Side-chain swaps in a minibinder against an ATP-dependent RecD-like DNA helicase

The starting design is an 81-residue minibinder of three helices, with its first helix lying across the strands of its target, an ATP-dependent RecD-like DNA helicase. None of the binders here has been made or tested, and all structures and effects on binding are predictions.

Target sequence, possibly a single domain of the helicase: MIAAQKNSRPAATSFICVLRRAAFVAPNSFYQVLYVQVLEAPFAKKQAEITVVGRFGQLKVGQAYRFIGYWQTRARFGNQFRAVDYQEVREDLHGQE

Starting binder: LEGLSGEERRRMLELMDYIYAYMTALFAMIDDMVAEGFVEDAREVERKLEELEARPPSEEVARELMRLFMKYEKRFAELRQ

Predicted starting complex, target first:
Amino acid sequence: MIAAQKNSRPAATSFICVLRRAAFVAPNSFYQVLYVQVLEAPFAKKQAEITVVGRFGQLKVGQAYRFIGYWQTRARFGNQFRAVDYQEVREDLHGQE
Amino acid sequence: LEGLSGEERRRMLELMDYIYAYMTALFAMIDDMVAEGFVEDAREVERKLEELEARPPSEEVARELMRLFMKYEKRFAELRQ
């Protein structure tokens, strides 16, 4: 059975988070699995920890990002966000100014 | 956790995190393959992934997941040319 048939795309959404850890970085395809903490999302409470998967360039731990993509709830893996795009956001929780 | 030494527990947790990350990446790649029309290859990856998911966590399963990802990452790149 093709998994993608079960993954008919919902409308794209976005959320803002802080990158806490990059779990894996694929060597040749830029696939990465990230652990992030939510700052603002329509599908999760602030401070929730979620997994983001997608293709990314070099990201910085502790930096805030906006991810655009699809929220997926998989029974075997829990909550995951499939990102198709991202942008850096300056409003992180660090009070360095 | 029960009956495991501290080192054995740490190693098992690392193994489970590794397996989770590779399985997560594989599902994302399967979705991308289908979206780009490579349905037959996507079905092959999914079948193999399901076989590995049914096995208890082990270093062999983790290595096979890595090999599966690497093999189809290259095939996907070649198909997209």
């Amino acid at each position: 059975m093709i998994a993608a048939q079960k993954n008919s795309r919902p409308a794209a959404t976005s959320f803002i988070c802080v990158l806490r850890r990059a779990a894996f970085v694929a060597p040749n395809s830029f696939y990465q699995v990230l652990y992030v903490q939510v700052l603002e999302a329509p599908f999760a409470k602030k401070q929730a920890e979620i997994t983001v998967v997608g293709r990314f360039g070099q990201l910085k731990v502790g930096q805030a990002y906006r991810f655009i993509g699809y929220w997926q709830t998989r029974a075997r893996f829990g909550n995951q966000f499939r990102a198709v795009d991202y942008q850096e956001v300056r409003e992180d929780l660090h009070g360095q100014e | 956790l029960e009956g495991l030494s501290g080192e054995e527990r740490r190693r098992m947790l690392e193994l489970m995190d590794y397996i989770y990350a590779y399985m997560t990446a594989l599902f994302a790649m399967i979705d991308d393959m289908v979206a780009e029309g490579f349905v037959e290859d996507a079905r092959e990856v999914e079948r193999k992934l399901e076989e590995l998911e049914a096995r208890p966590p082990s270093e062999e399963v983790a290595r096979e997941l890595m090999r599966l990802f690497m093999k189809y990452e290259k095939r996907f790149a070649e198909l997209r040319q």

Along helix 1, binder Tyr20, Thr24 and Ala28 cover a largely nonpolar surface that includes target Val33, Val53 and Phe77. Around it, binder Asp17, Asp31 and Asp32 form salt bridges with target Arg21, Arg74 and Arg82, respectively. Helix 2 brings binder Glu53 to target Arg76, while on helix 3 binder Phe69 rests against target Ala26 and Tyr31.

The first step is Phe27Tyr. Introduced into the binder, it gives an improved predicted affinity. Either ring at this helix 1 position lies against target Arg74 and Phe77, and a hydroxyl may suit the partly polar surroundings. Elsewhere, binder Asp32 gains a salt bridge to target Arg55 and packing against target Tyr31. This variant becomes the current lead, the design on which further swaps are made.

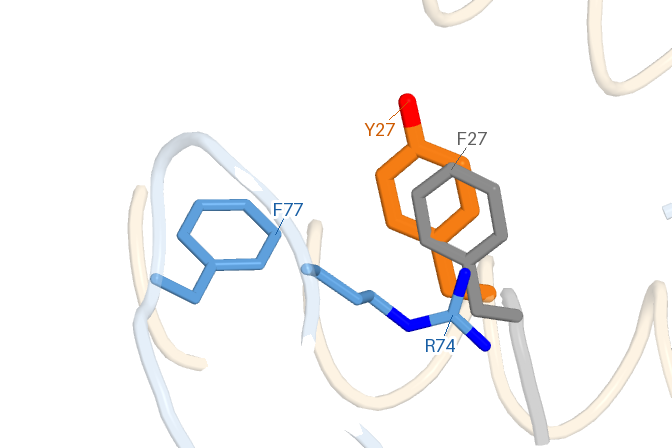
Phe27Tyr beside target Arg74 and Phe77, with the old side chain gray, the new one orange and target residues blue. Dashes in these pictures mark polar contacts in a single prediction; the discussion ignores those that don't recur across predictions.

The Asp17Ile variant looks, in the model, like a far worse binder than the current lead. The aspartate on helix 1 pairs with target Arg21 and hydrogen-bonds to target Tyr35, whereas isoleucine only grazes them. Binder Tyr20 also loses its hold on target Thr51. The carboxylate probably anchors this part of the helix, and it stays.

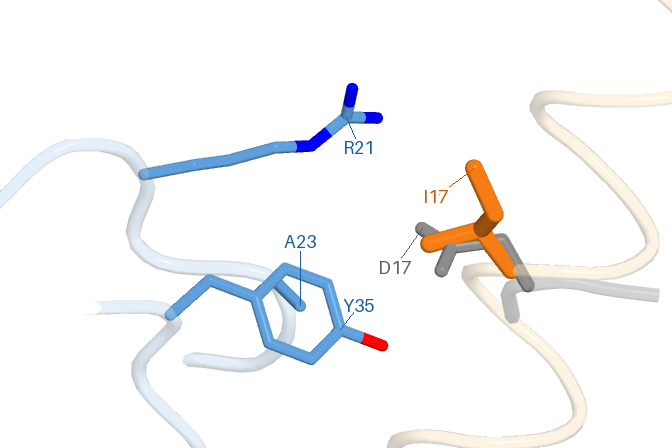
Asp17Ile with target Arg21, Ala23 and Tyr35.

Relative to the current lead, Glu64Ser does not appreciably alter the predicted association. Neither side chain at this helix 3 position keeps in touch with the target, which probably explains the tolerance. The swap is not kept.

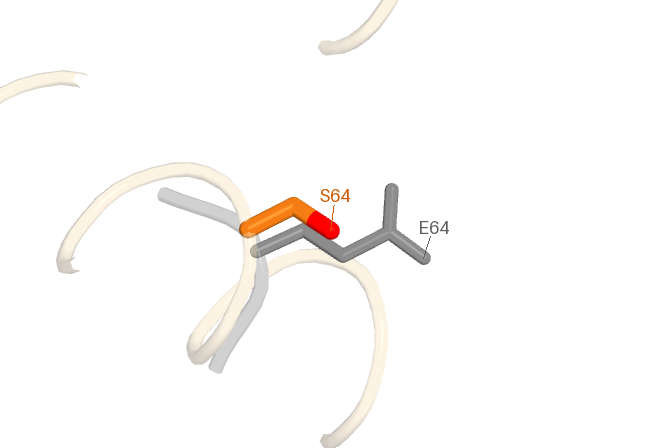
Glu64Ser, with no target residue near enough to draw.

Thr24Ile/Asp32Glu/Ala42Phe/Glu53Tyr appears highly detrimental to predicted binding. Binder Ile24 cannot make threonine's hydrogen bond to target Gln80, and the longer Glu32 loses the salt bridge to target Arg82. On helix 2, binder Tyr53 gives up the charge pairing with target Arg76, though binder Glu50 takes it over, and Phe42 finds no lasting partner. The damage cannot be assigned to any one swap, and all are dropped.

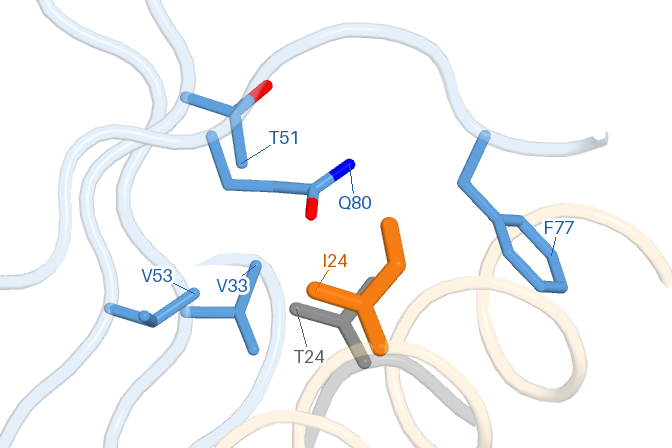
Thr24Ile among target Val33, Thr51, Val53, Phe77 and Gln80.

Next comes Met29Leu, with which modelled binding worsens. Both side chains reach from helix 1 to target Tyr31. Binder Glu73 now touches that ring too, but loses its hydrogen bond to the backbone of target Ser29. A subtle shift against this loop may be responsible, although the contacts at the swapped position give no clear reason. Methionine stays.

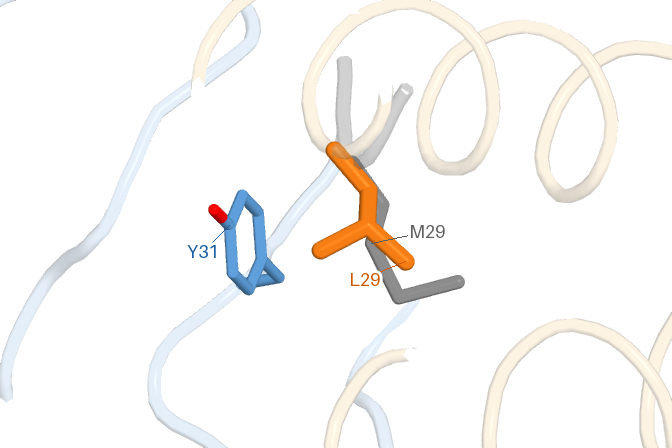
Met29Leu next to target Tyr31.

Introduced together, Glu14Lys/Thr24Asn/Tyr27Glu/Glu64Ala give a severely compromised predicted affinity. The variant cannot be placed reliably on the target, so only the old contacts offer guidance. Binder positions 14 and 64 have no stable partners, but Thr24 covers target Val33 and Val53, and binder Tyr27 meets target Arg74 and Phe77. Making these packing positions more polar is a plausible cause, and the set is discarded.

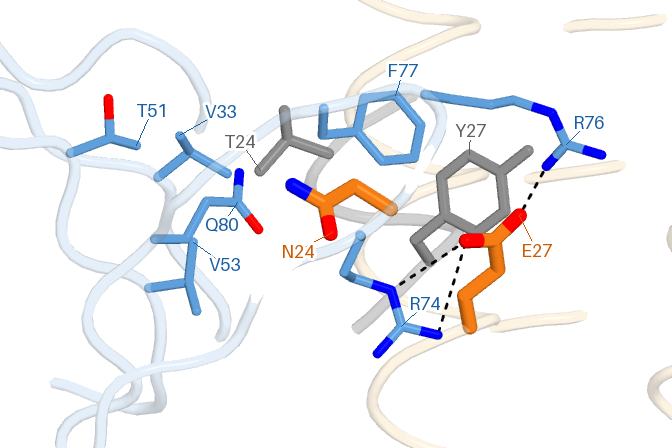
Thr24Asn and Tyr27Glu with target Val33, Val53, Arg74, Phe77 and Gln80.

The Asp17Asn/Asp31Lys/Asp32Tyr/Val34Ile variant is predicted to be a far worse binder than the current lead, and its position on the target is uncertain. It strips helix 1 of the acids that pair with target Arg21, Arg74, Arg55 and Arg82, and lysine would bring a like charge toward target Arg74. Lost charge complementarity seems a likelier cause than the change at binder Val34, which sits outside the interface. The lead is unchanged.

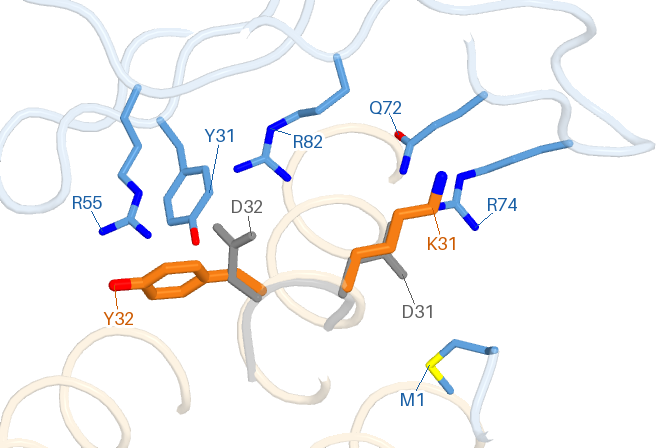
Asp32Tyr and Asp31Lys, laid onto the earlier design's pose, near target Tyr31, Arg55, Gln72, Arg74 and Arg82.

Relative to the current lead, Phe69Met weakens the computed association. The phenylalanine on helix 3 spans target Phe24, Ala26 and Tyr31, while methionine misses target Phe24. Binder Glu73 also trades its hydrogen bond to the backbone of target Ser29 for one to that of target Phe30. Poorer coverage of the aromatic patch may be the cost in this setting, and the lead stands.

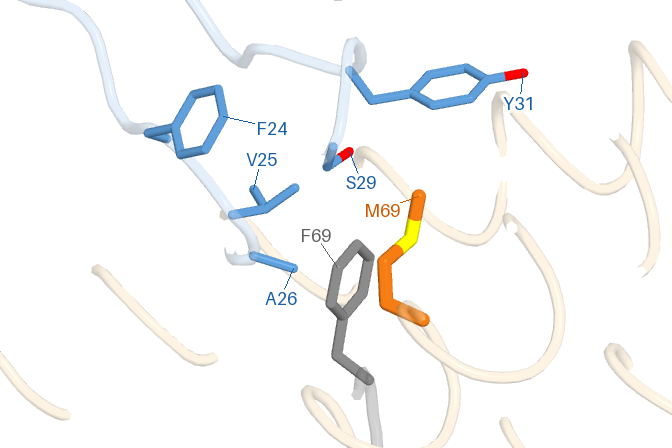
Phe69Met beside target Phe24, Ala26, Ser29 and Tyr31.

Tyr20Glu/Glu46Asp/Glu73Arg/Phe76Asn appears very harmful to predicted binding, and no dependable complex emerges. In the lead, binder Tyr20 lies against target Tyr35 and Phe77 and hydrogen-bonds to target Thr51 and Gln80, while binder Glu73 bonds to target Ser29. Disturbing these probably matters more than changing binder Glu46 and Phe76, which only brush the target, but the effects are not separated. None is retained.

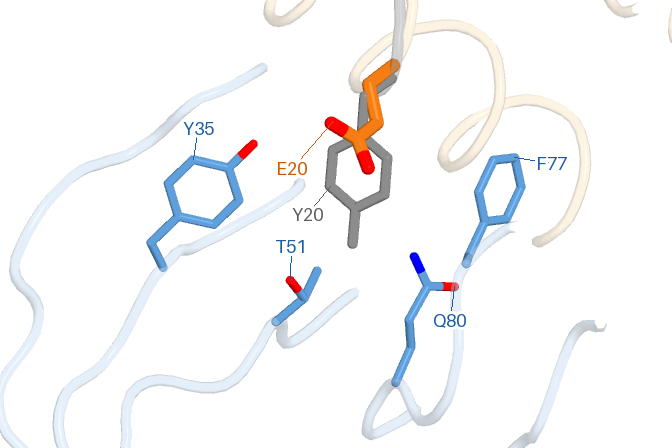
Tyr20Glu, laid onto the earlier design's pose, with target Tyr35, Thr51, Phe77 and Gln80.

The Asp17Leu/Ala21Leu/Ala28Leu/Glu53Trp step makes expected binding much worse. The leucines at binder positions 21 and 28 touch more of the target's strands than the alanines do, but the salt bridges to target Arg21 and Arg76 disappear, and binder Tyr20 parts from target Tyr35 and Thr51. Given Asp17Ile, losing that aspartate could suffice, although added bulk under helix 1 may contribute. The set is left behind.

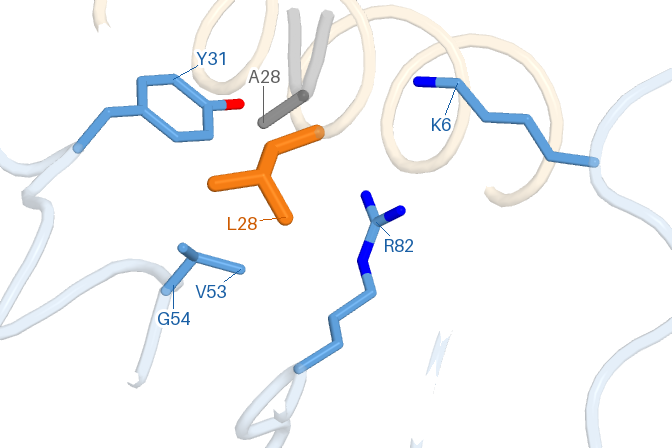
Ala28Leu among target Tyr31, Val53, Gly54 and Arg82.

Placed in the binder, Tyr22Phe/Thr24Tyr/Glu46Gln/Glu73Leu gives a greatly reduced computed affinity. Binder Phe22 still meets target Phe24, and binder Gln46 is out of steady contact. Binder Tyr24 reaches target Thr51 and the backbone of target Phe77, but neighbouring binder Tyr20 loses its hydrogen bond to that threonine, suggesting that the rings compete for room. Binder Leu73 also forfeits the hydrogen bonding to target Ser29. These swaps are dropped.

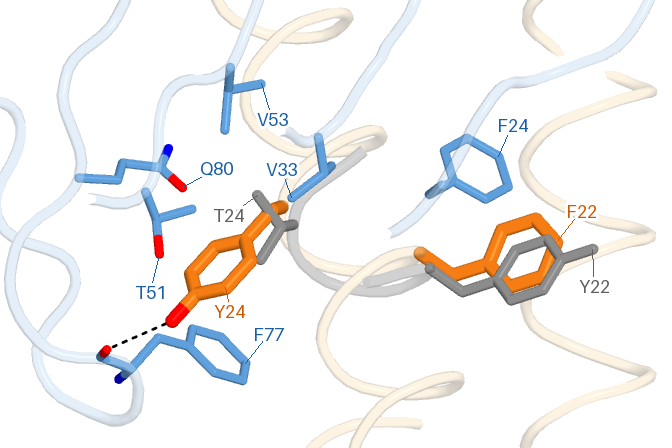
Thr24Tyr and Tyr22Phe with target Phe24, Val33, Thr51, Phe77 and Gln80.

The Glu53Asn variant looks, by prediction, like neither a better nor a worse binder than the current lead. Asparagine still leans from helix 2 onto target Arg76 but forms no salt bridge. That charge pair therefore seems dispensable, perhaps because an arginine on a loop is readily solvated. The lead keeps glutamate.

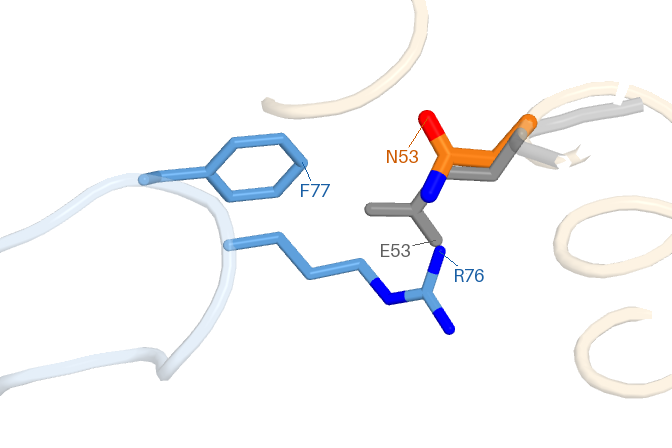
Glu53Asn beside target Arg76 and Phe77.

Relative to the current lead, Tyr22Gly/Thr24Met/Arg43Gly/Phe76Tyr leaves the modelled association about the same. Glycine nearly abandons target Phe24, but binder Tyr18 and Met66 come into contact with it. Binder Met24 reaches target Thr51 and Phe77 while giving up the hydrogen bond to target Gln80, and binder Tyr20 loses target Tyr35 and Thr51. Binder positions 43 and 76 remain peripheral. Gains and losses may cancel, and the set is not adopted.

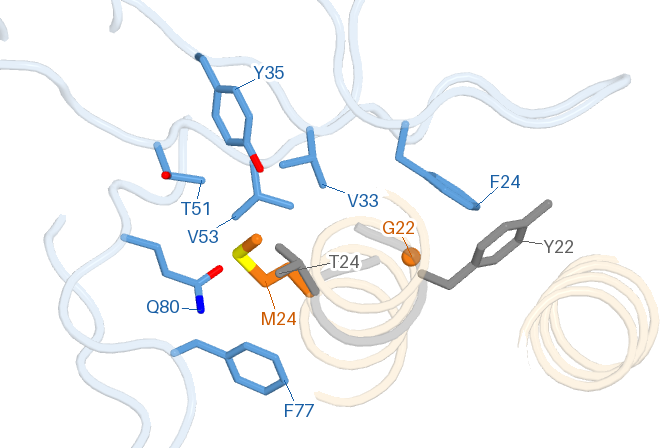
Thr24Met and Tyr22Gly with target Phe24, Val33, Thr51, Phe77 and Gln80.

Tyr22Val appears beneficial to predicted binding. Valine preserves the contact from helix 1 to target Phe24, and binder Met66 now joins it there. Binder Met70 also reaches target Pro27, and binder Ala21 regains target Val33. The smaller side chain seems to let helix 3 settle against the target. This variant becomes the current lead.

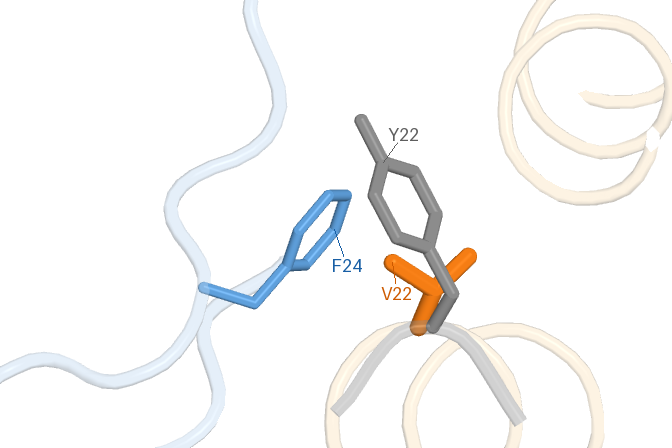
Tyr22Val next to target Phe24.

The next step is Tyr20Lys/Thr24Leu/Glu51Ala/Phe69Met, and computed binding improves. Binder Lys20 retains only tyrosine's contact with target Phe77, while binder Leu24 packs against target Val33, Phe77 and Gln80 without threonine's hydrogen bond. Binder position 51 stays off the interface. Binder Met69 now holds target Phe24 as well as Ala26 and Tyr31, binder Tyr18 gains target Phe24, and binder Glu73 adds hydrogen bonds to target Asn28. No single swap can be credited, but Phe69Met, unfavorable alone in an earlier lead, is evidently accommodated here. All four pass into the current lead.

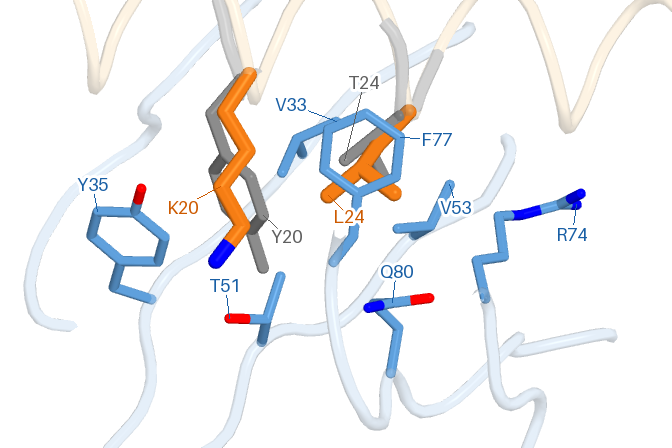
Thr24Leu and Tyr20Lys among target Val33, Tyr35, Thr51, Phe77 and Gln80.

Introduced into this binder, Asp17Trp/Tyr18Met/Asp31His/Asp32Ser gives a badly compromised predicted affinity, with no trustworthy bound arrangement. The swaps remove the helix 1 partners of target Arg21, Arg74 and Arg82 and replace a ring that touches target Phe24. The result agrees with the earlier loss of the same aspartates, and the set is rejected.

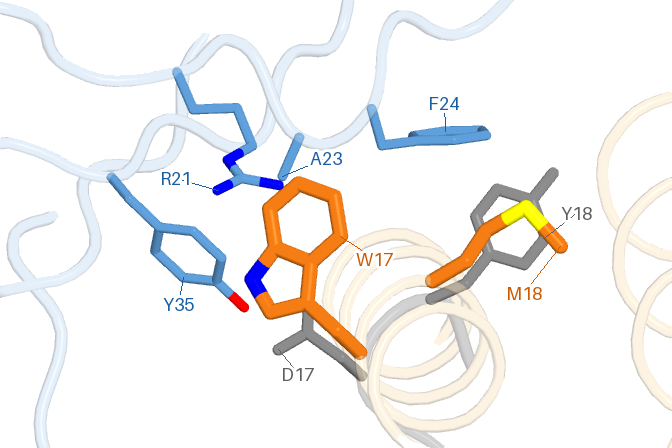
Asp17Trp and Tyr18Met with target Arg21, Ala23, Phe24 and Tyr35.

The Phe76Ile variant is modelled as neither a better nor a worse binder than the current lead. Both side chains on helix 3 merely skim target Tyr31, so the ring probably contributes little. Binder Met69 loses its contact with that tyrosine at no evident cost. Phenylalanine stays.

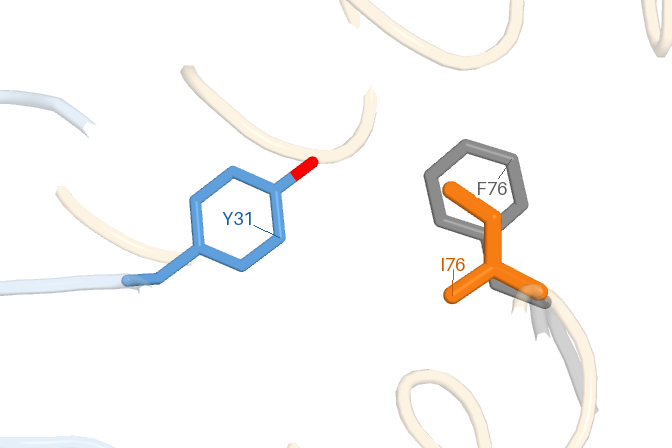
Phe76Ile near target Tyr31.

Relative to the current lead, Tyr72Ser makes little difference to the expected association. Neither residue at this helix 3 position steadily engages the target, which may be why so large a change in size is tolerated. It is not carried forward.

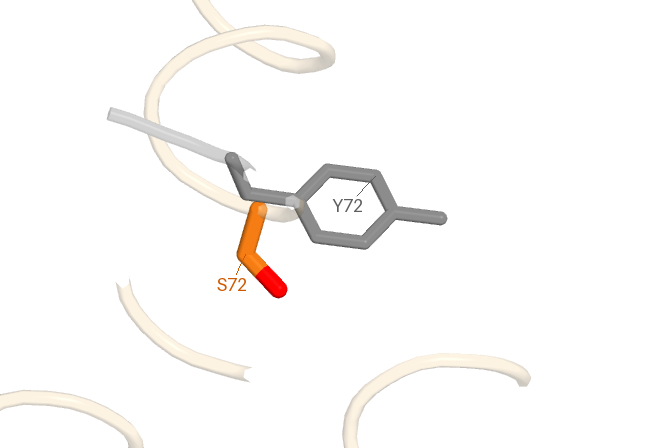
Tyr72Ser, with no target residue close enough to show.

Met29Ile appears inconsequential for predicted binding, and methionine remains. Isoleucine maintains the contact from helix 1 to target Tyr31. Since leucine also does so yet fares worse in an earlier lead, branching alone is no explanation; exact shape or the surrounding swaps may matter.

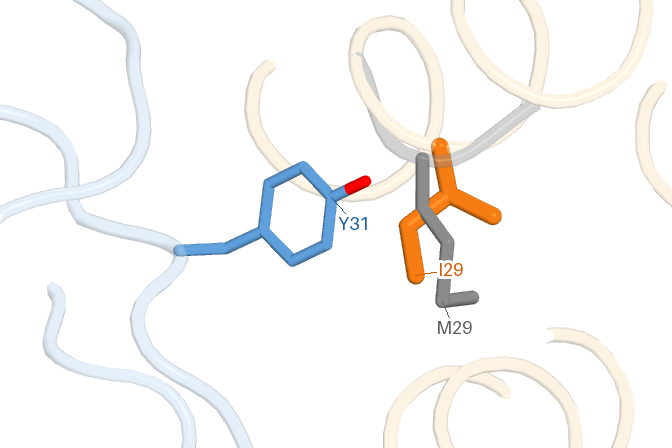
Met29Ile beside target Tyr31.

The best design overall thus carries Tyr20Lys/Tyr22Val/Thr24Leu/Phe27Tyr/Glu51Ala/Phe69Met. It is predicted to bind far better than the start, with a confidently modelled interface.

Final binder: LEGLSGEERRRMLELMDYIKAVMLALYAMIDDMVAEGFVEDAREVERKLEALEARPPSEEVARELMRLMMKYEKRFAELRQ

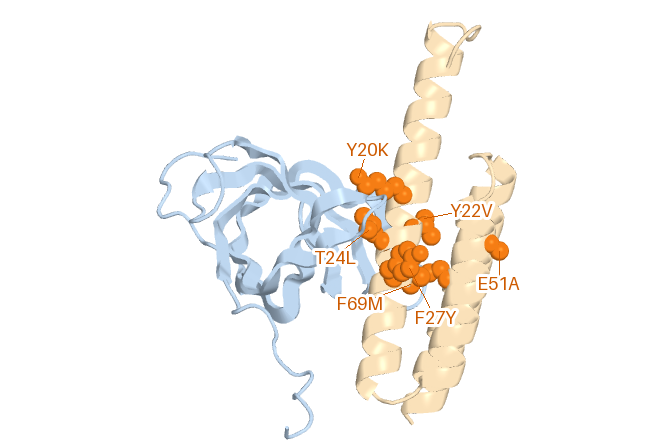
The whole final complex, with the target pale blue, the binder pale orange and side chains that differ from the start as orange spheres.

Against this target, the predictions favor a helix with a nonpolar center and acids on either side. Binder Asp17, facing target Arg21 and Tyr35, has the clearest individual support. Binder Asp31 and Asp32, facing target Arg74 and Arg82, are supported only by combined swaps. Between them, the favored binder has alanines at 21 and 28, leucine at 24 (alongside lysine at 20), tyrosine at 27 and methionine or isoleucine at 29. A compact valine at binder position 22 appears to leave room for the helix 3 methionines around target Phe24 and Pro27, while binder Glu73 hydrogen-bonds to the target loop at Asn28 and Ser29.

Binder positions 53, 64, 72 and 76 tolerate the single swaps tried. The predictions disfavor removing the helix 1 aspartates and, with less certainty about the individual causes, combinations that make binder positions 24 and 27 more polar, crowd positions 21 and 28, put a ring at 24 or replace Glu73.